# Shaping a helical minibinder against a Kre9/Knh1-like protein

The target is a yeast cell wall synthesis Kre9/Knh1-like N-terminal domain-containing protein from Absidia, possibly just one domain of it: MIFASWSVLFISLVGAQQIPLVSITAPVQNAAYSAGQRLVISWLNPQVDVIPQIQICRGAPNALQPIAVIALNVDAKANGSYAYEIPSDYQYGNDYAFILGLPPNVVITSPFTINAKTRT

The starting binder has 91 residues: SIPVLDASIARHRRLALRLRRASRRKAREDGGLSGHVWAIWARFHAMVARDLAEWRRMLAEGVSEEDRRDMREYLEFLGEVLDLQEAVLNQ

Computed backbone of the complex, before any changes:
Amino acid sequence: MIFASWSVLFISLVGAQQIPLVSITAPVQNAAYSAGQRLVISWLNPQVDVIPQIQICRGAPNALQPIAVIALNVDAKANGSYAYEIPSDYQYGNDYAFILGLPPNVVITSPFTINAKTRT
Amino acid sequence: SIPVLDASIARHRRLALRLRRASRRKAREDGGLSGHVWAIWARFHAMVARDLAEWRRMLAEGVSEEDRRDMREYLEFLGEVLDLQEAVLNQ
């Protein structure tokens, strides 16, 4: 009887379908930044050597709108992070997210906030 | 240069259409995630094409040497984005 083999196979298939490109550690949900600030995207457990693309978007999770592609061919293993200088002209929003990777292998960060740069 | 800018605009417009079609074909895969991301990319390239078309109009009015240099560097970066996404779409 191979109950263990079948159970391991089922768990492995489910786990493989759920294993992300990387495990995002920042930005966390509702993290707050300001336009012009240096934002560090960070992650653990990379499943690839290279993250081919990072994009910044905003909107509802099922209706994200693009803003920019911010990086190409990021080394996923050397630093577990990528530093991004937020442009000073970004508008206030609490629904910003990064998309890491290319289909079918993408991860999307939790929504975070960018506050507009104050000019008085 | 204007010819390089015009070529980039056309390339972004074509890729936006290709990505929108791919998004519809992939709408049922992966709970819709792949189709959703292709649609985001299609909108990105349409947005870039509009921005570059506006930049083309501004060139006719004159721009600084610094602005021309920044645009050239941006077009080079966009070329890499186009190459990467076209390669993924072509596989």

The site on the target combines strand residues, including Q55, P66, V69, L72, I99 and V106, with loops around L64 and L102. The binder meets this largely nonpolar surface with helices 2 and 3. All structures and binding effects here are computed predictions, not measurements. Each variant is built from, and compared with, the best design so far, called the reference.

## Helix 2 and the patch around target P66

What happens with I to F at position 40 and F to L at position 77? The variant is predicted to bind far worse. In the reference, binder I40 rests on target L64, P66 and I99, while binder F77 covers target V69 and L72. The variant has no reliable placement, so crowding at 40 and lost coverage at 77 are only possibilities.

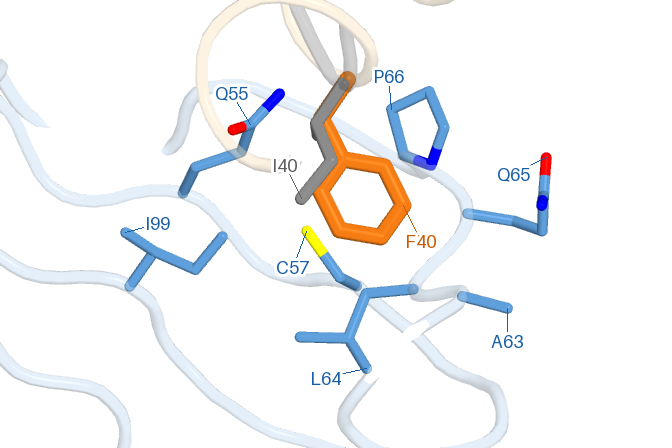
I to F at binder position 40, overlaid on the reference pose, with the old side chain gray, the new one orange and target residues, including L64, P66 and I99, blue. These views use one predicted model apiece and draw its polar contacts as dashes; the description keeps to bonds found in a majority of the models.

How does the binder fare with I to M at position 40 and V to A at position 63? Predicted affinity increases, and this variant becomes the reference. Binder M40 keeps target L64 and P66 and trades I99 for Q55 and Q65, although binder R43 loses its contacts with Q65. Position 63 lies in a binder loop with no steady target contact. The flexible, unbranched methionine is therefore the likelier cause, though it is not tested alone.

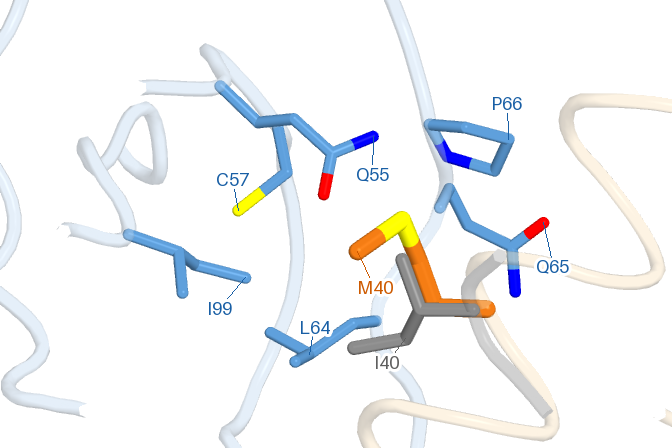
I to M at binder position 40, with target Q55, L64, Q65, P66 and I99.

What about M to V at position 40 with Y to F at position 74? This brings a large predicted loss, and no dependable binding pose. Binder Y74 has no steady target contact, whereas M40 spans target Q55 and L64 through P66. Valine may be too short to do the same.

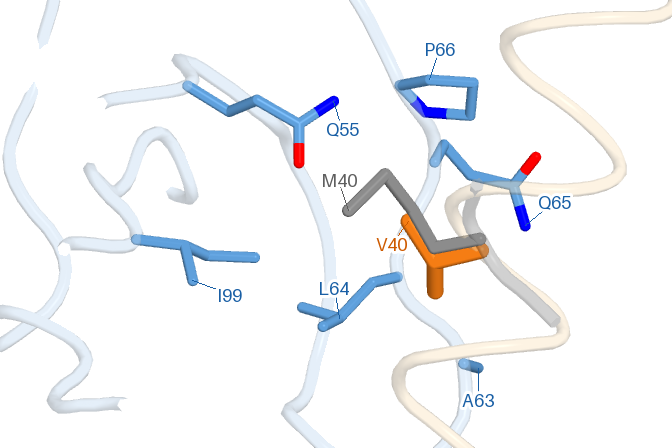
M to V at binder position 40, overlaid on the reference pose near target Q55, L64 and P66.

## Both helices around target V69 and L72

What follows from F to N at position 77 and E to Q at position 80? The pair is expected to reduce affinity sharply, and the binder's placement becomes uncertain. In helix 3, E80 only grazes target L72, but F77 lies against both V69 and L72. A small polar amide is probably a poor partner for those hydrocarbon side chains.

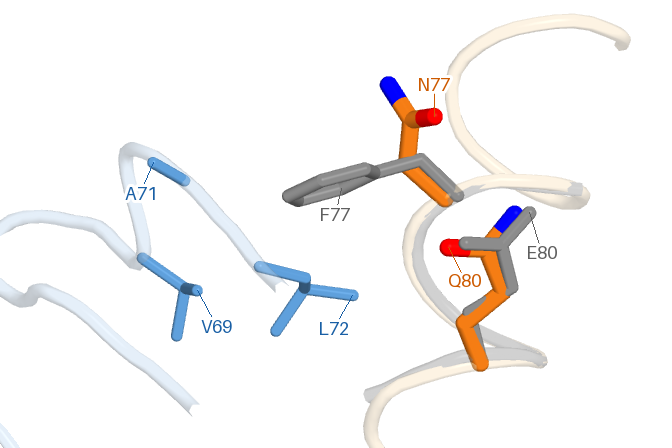
F to N at binder position 77 and E to Q at 80, overlaid on the reference pose near target V69 and L72.

How do F to L at position 44 and E to Y at position 80 compare? The variant is far inferior by the score, with no trustworthy pose. Binder F44, in helix 2, spreads across target P66, A68 and V69. Leucine stays nonpolar but lacks that broad face, and tyrosine adds bulk near target L72; either could be responsible.

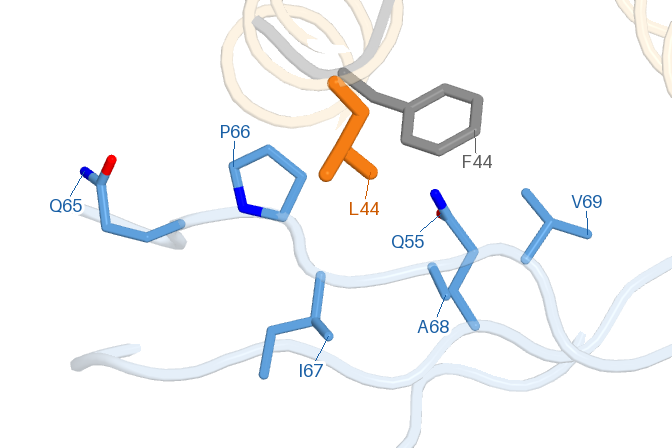
F to L at binder position 44, overlaid on the reference pose near target P66, A68 and V69.

What comes of R to F at position 43 and L to V at position 84? Predicted affinity decreases steeply, and the model finds no secure placement. Binder R43 lies along target P66 and hydrogen-bonds to the backbone of L64, which a phenylalanine side chain cannot do. Valine may also fall short of target P52 and L102, both reached by binder L84.

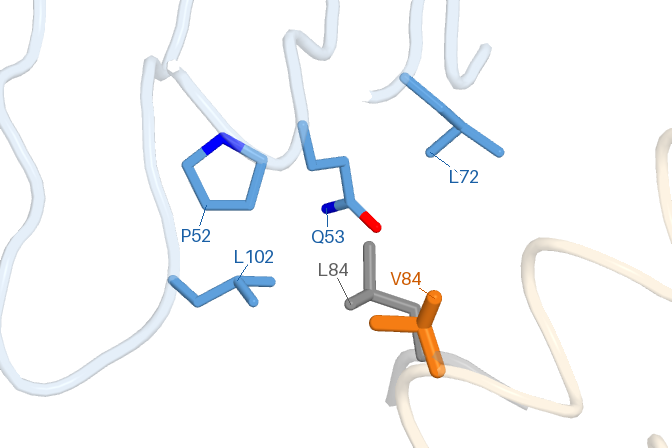
L to V at binder position 84, overlaid on the reference pose near target P52 and L102.

What is the effect of V to I at position 37 and F to T at position 44? The binder is predicted to bind much worse, without a convincing pose. Binder V37 touches target P103, and isoleucine enlarges it only modestly. Threonine is the more drastic substitution, putting a small polar group where a ring covers target P66, A68 and V69.

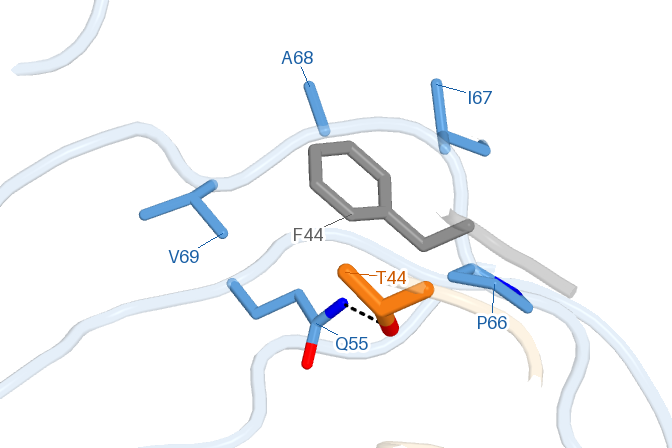
F to T at binder position 44, with target P66, A68 and V69.

What if L to S at position 33 accompanies F to L at position 77? A large predicted loss results, and the pose is unreliable. Serine offers little to target V106, which binder L33 touches. Both variants with leucine at 77 fare badly, suggesting that the ring matters, though each carries a second substitution.

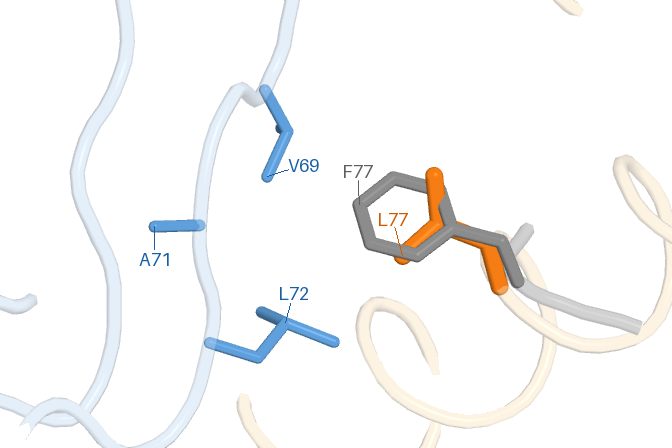
F to L at binder position 77, with target V69, A71 and L72.

How does the design respond to R to Q at position 43 and F to I at position 77? It is far inferior by the score and has no settled placement. Glutamine can donate a hydrogen bond, but may not reach the target L64 backbone as arginine does. Isoleucine, meanwhile, offers target V69 and L72 less surface than phenylalanine.

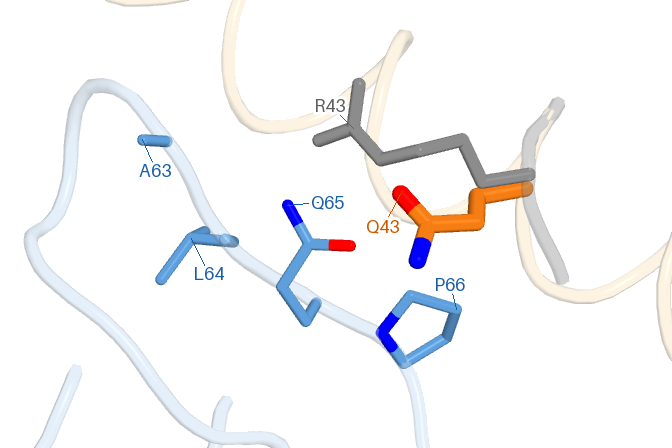
R to Q at binder position 43, overlaid on the reference pose near target L64, Q65 and P66.

## The middle of helix 2 and the face of helix 3

What do M to H at position 40 and M to Y at position 47 do? They are expected to reduce affinity greatly, and no credible pose emerges. Histidine puts a rigid polar ring where binder M40 fits against target L64 and P66. Binder M47 only brushes target P66 and I67, but tyrosine's bulk there could also interfere.

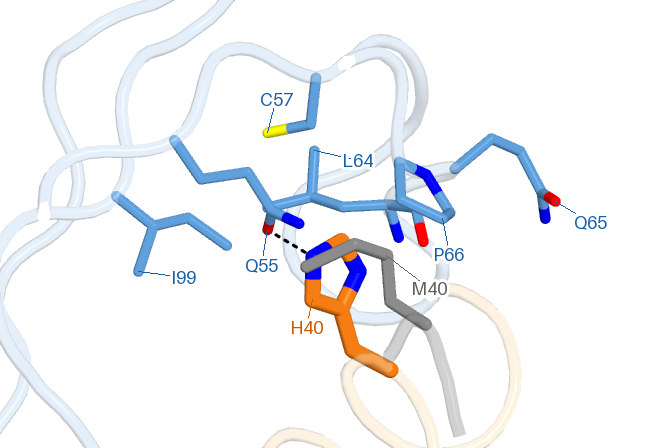
M to H at binder position 40, with target Q55, L64, Q65 and P66.

Where do F to H at position 77 and V to A at position 88 leave the binder? It is predicted to bind worse. Binder A88 still touches target L102, while H77 loses L72 and only skims V69. That points to position 77, where a smaller, more polar ring seems to cover the patch poorly.

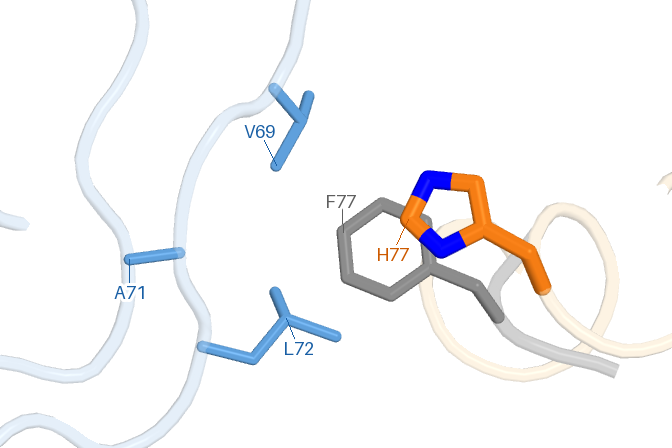
F to H at binder position 77, with target V69, A71 and L72.

What results from M to Y at position 40 and V to Y at position 81? Predicted affinity decreases markedly, and the placement cannot be trusted. Binder V81 sits with F77 against target V69 and L72, so both substitutions push large rings into already occupied space. Crowding is plausible at either position.

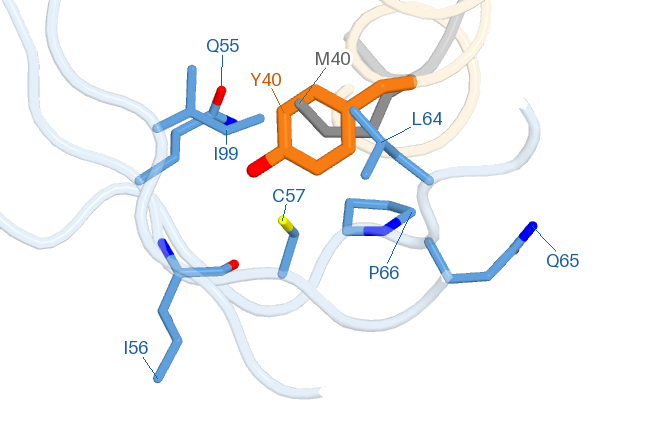
M to Y at binder position 40, overlaid on the reference pose near target Q55, L64, P66 and I99.

## The target's L102 loop and the interface rim

What happens with W to Y at position 41 and M to I at position 47? The variant is predicted to bind better and becomes the reference. Binder W41 touches target L102 and P103 and hydrogen-bonds to Q55. Y41 gives up that bond but keeps both loop contacts, adds target I99 and V106, and hydrogen-bonds to the G101 backbone.

Nearby, binder H36 gains a bond to the target N62 backbone, W38 reaches target P104, and V37 moves from target P103 to V106, which binder L33 leaves. Since binder I47 hardly meets target P66, the slimmer, hydroxyl-tipped ring at 41 probably explains the gain.

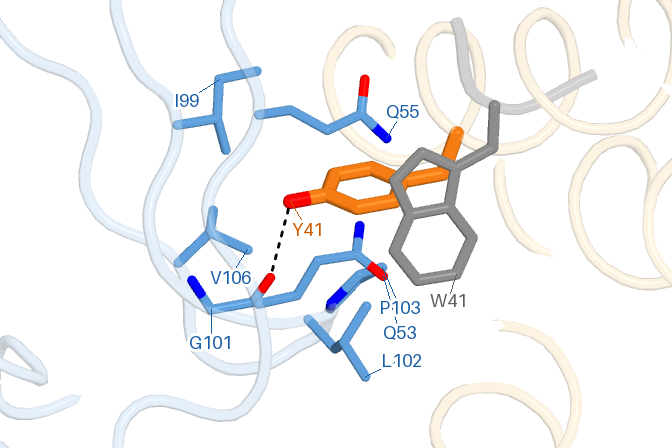
W to Y at binder position 41, with target Q55, I99, G101, L102, P103 and V106.

How about I to M at position 47 with W to F at position 55? This is a predicted gain, and the variant takes over as the reference. The restored binder M47 now rests on target P66, perhaps because it extends farther than isoleucine, while binder L84 loses contact with target L72. Neither ring at binder position 55 steadily touches the target, so contacts cannot explain any contribution from it.

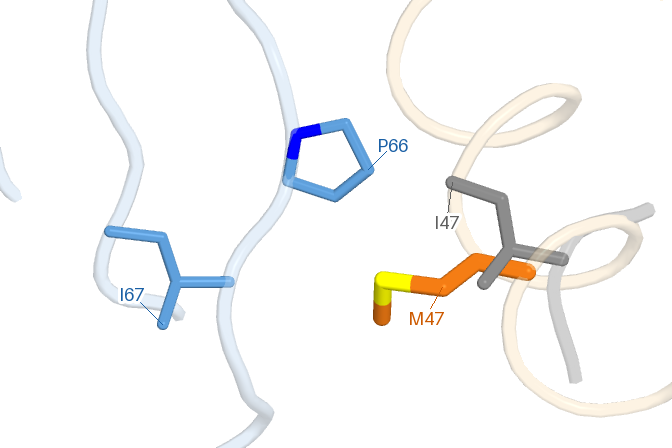
I to M at binder position 47, with target P66 and I67.

What follows from M to V at position 40 and M to L at position 47? The variant is far inferior by the score. Binder V40 keeps target L64, P66 and I99, all touched by M40 in this reference, but misses Q55. Binder F44 also loses target Q55, and L47 only grazes P66. Binder R43 gains a hydrogen bond to target Q65, which apparently cannot make up for the thinner packing.

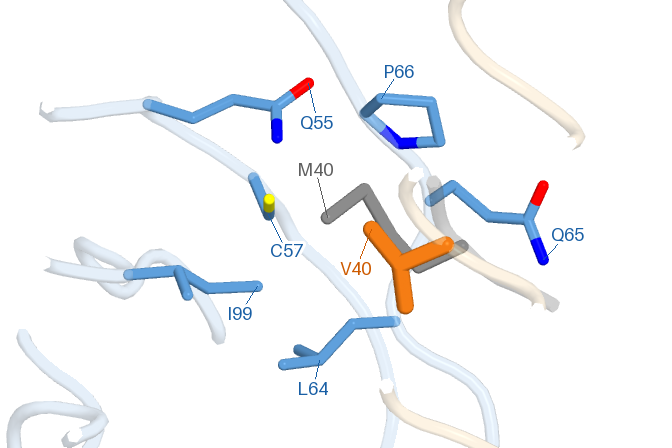
M to V at binder position 40, with target Q55, L64, P66 and I99.

What is the effect of Y to K at position 41 and F to W at position 44? They are expected to reduce affinity severely, leaving no reliable pose. Lysine brings a charge to the nonpolar surface of target I99, L102 and V106. Tryptophan may be too large where binder F44 fits against target Q55, P66, A68 and V69.

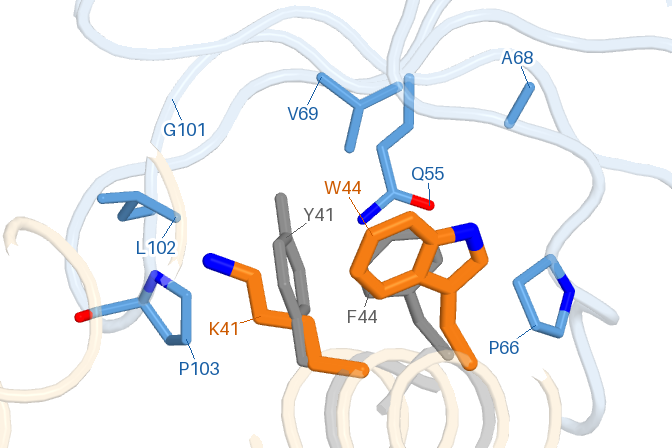
Y to K at binder position 41 and F to W at 44, overlaid on the reference pose near target P66, V69, L102 and P103.

How do E to K at position 80 and L to A at position 84 fare? They give a large predicted loss and an uncertain placement. In this reference, binder E80 leans on target L72 and hydrogen-bonds to N73, and lysine cannot accept a hydrogen bond as glutamate can. Binder L84 touches the target only lightly, though alanine might weaken the binder's own packing.

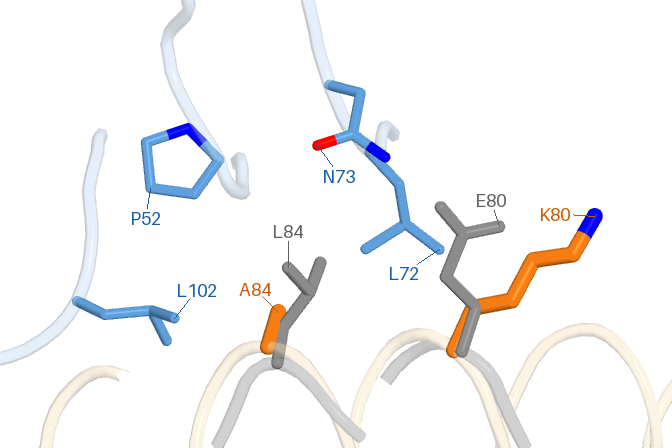
E to K at binder position 80 and L to A at 84, overlaid on the reference pose near target P52, L72, N73 and L102.

## What the target wants

The best design overall is the last reference: SIPVLDASIARHRRLALRLRRASRRKAREDGGLSGHVWAMYARFHAMVARDLAEFRRMLAEGASEEDRRDMREYLEFLGEVLDLQEAVLNQ

It carries I to M at position 40, W to Y at 41, W to F at 55 and V to A at 63. It is predicted to bind far better than the starting binder, with a confidently modeled interface.

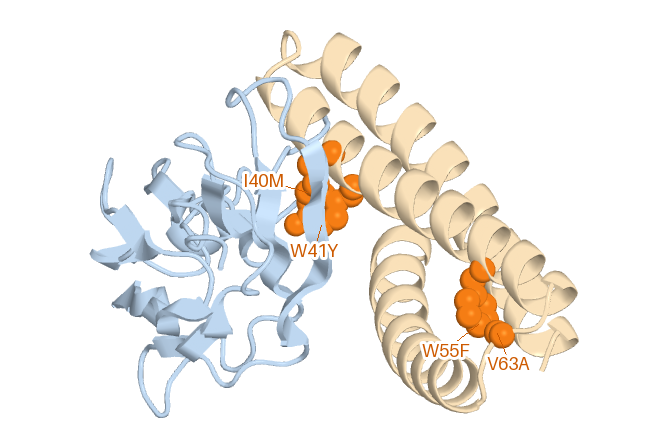
The final complex, with the target pale blue, the binder pale orange and side chains that differ from the start as orange spheres.

Because substitutions come in pairs, each preference is an inference. On binder helix 2, the predictions favor flexible methionine at 40 and 47 around target P66, tyrosine at 41 to pack against the L102 loop and bond to its backbone, arginine at 43 for the L64 backbone, and phenylalanine at 44. Binder H36, V37 and W38 extend this face.

On binder helix 3, they favor phenylalanine at 77 and compact valine at 81 over target V69 and L72, glutamate at 80 beside target N73, and nonpolar side chains at 84 and 88. They argue against valine or rings at 40, a charge at 41, resizing the ring at 44, and smaller or polar side chains at 77.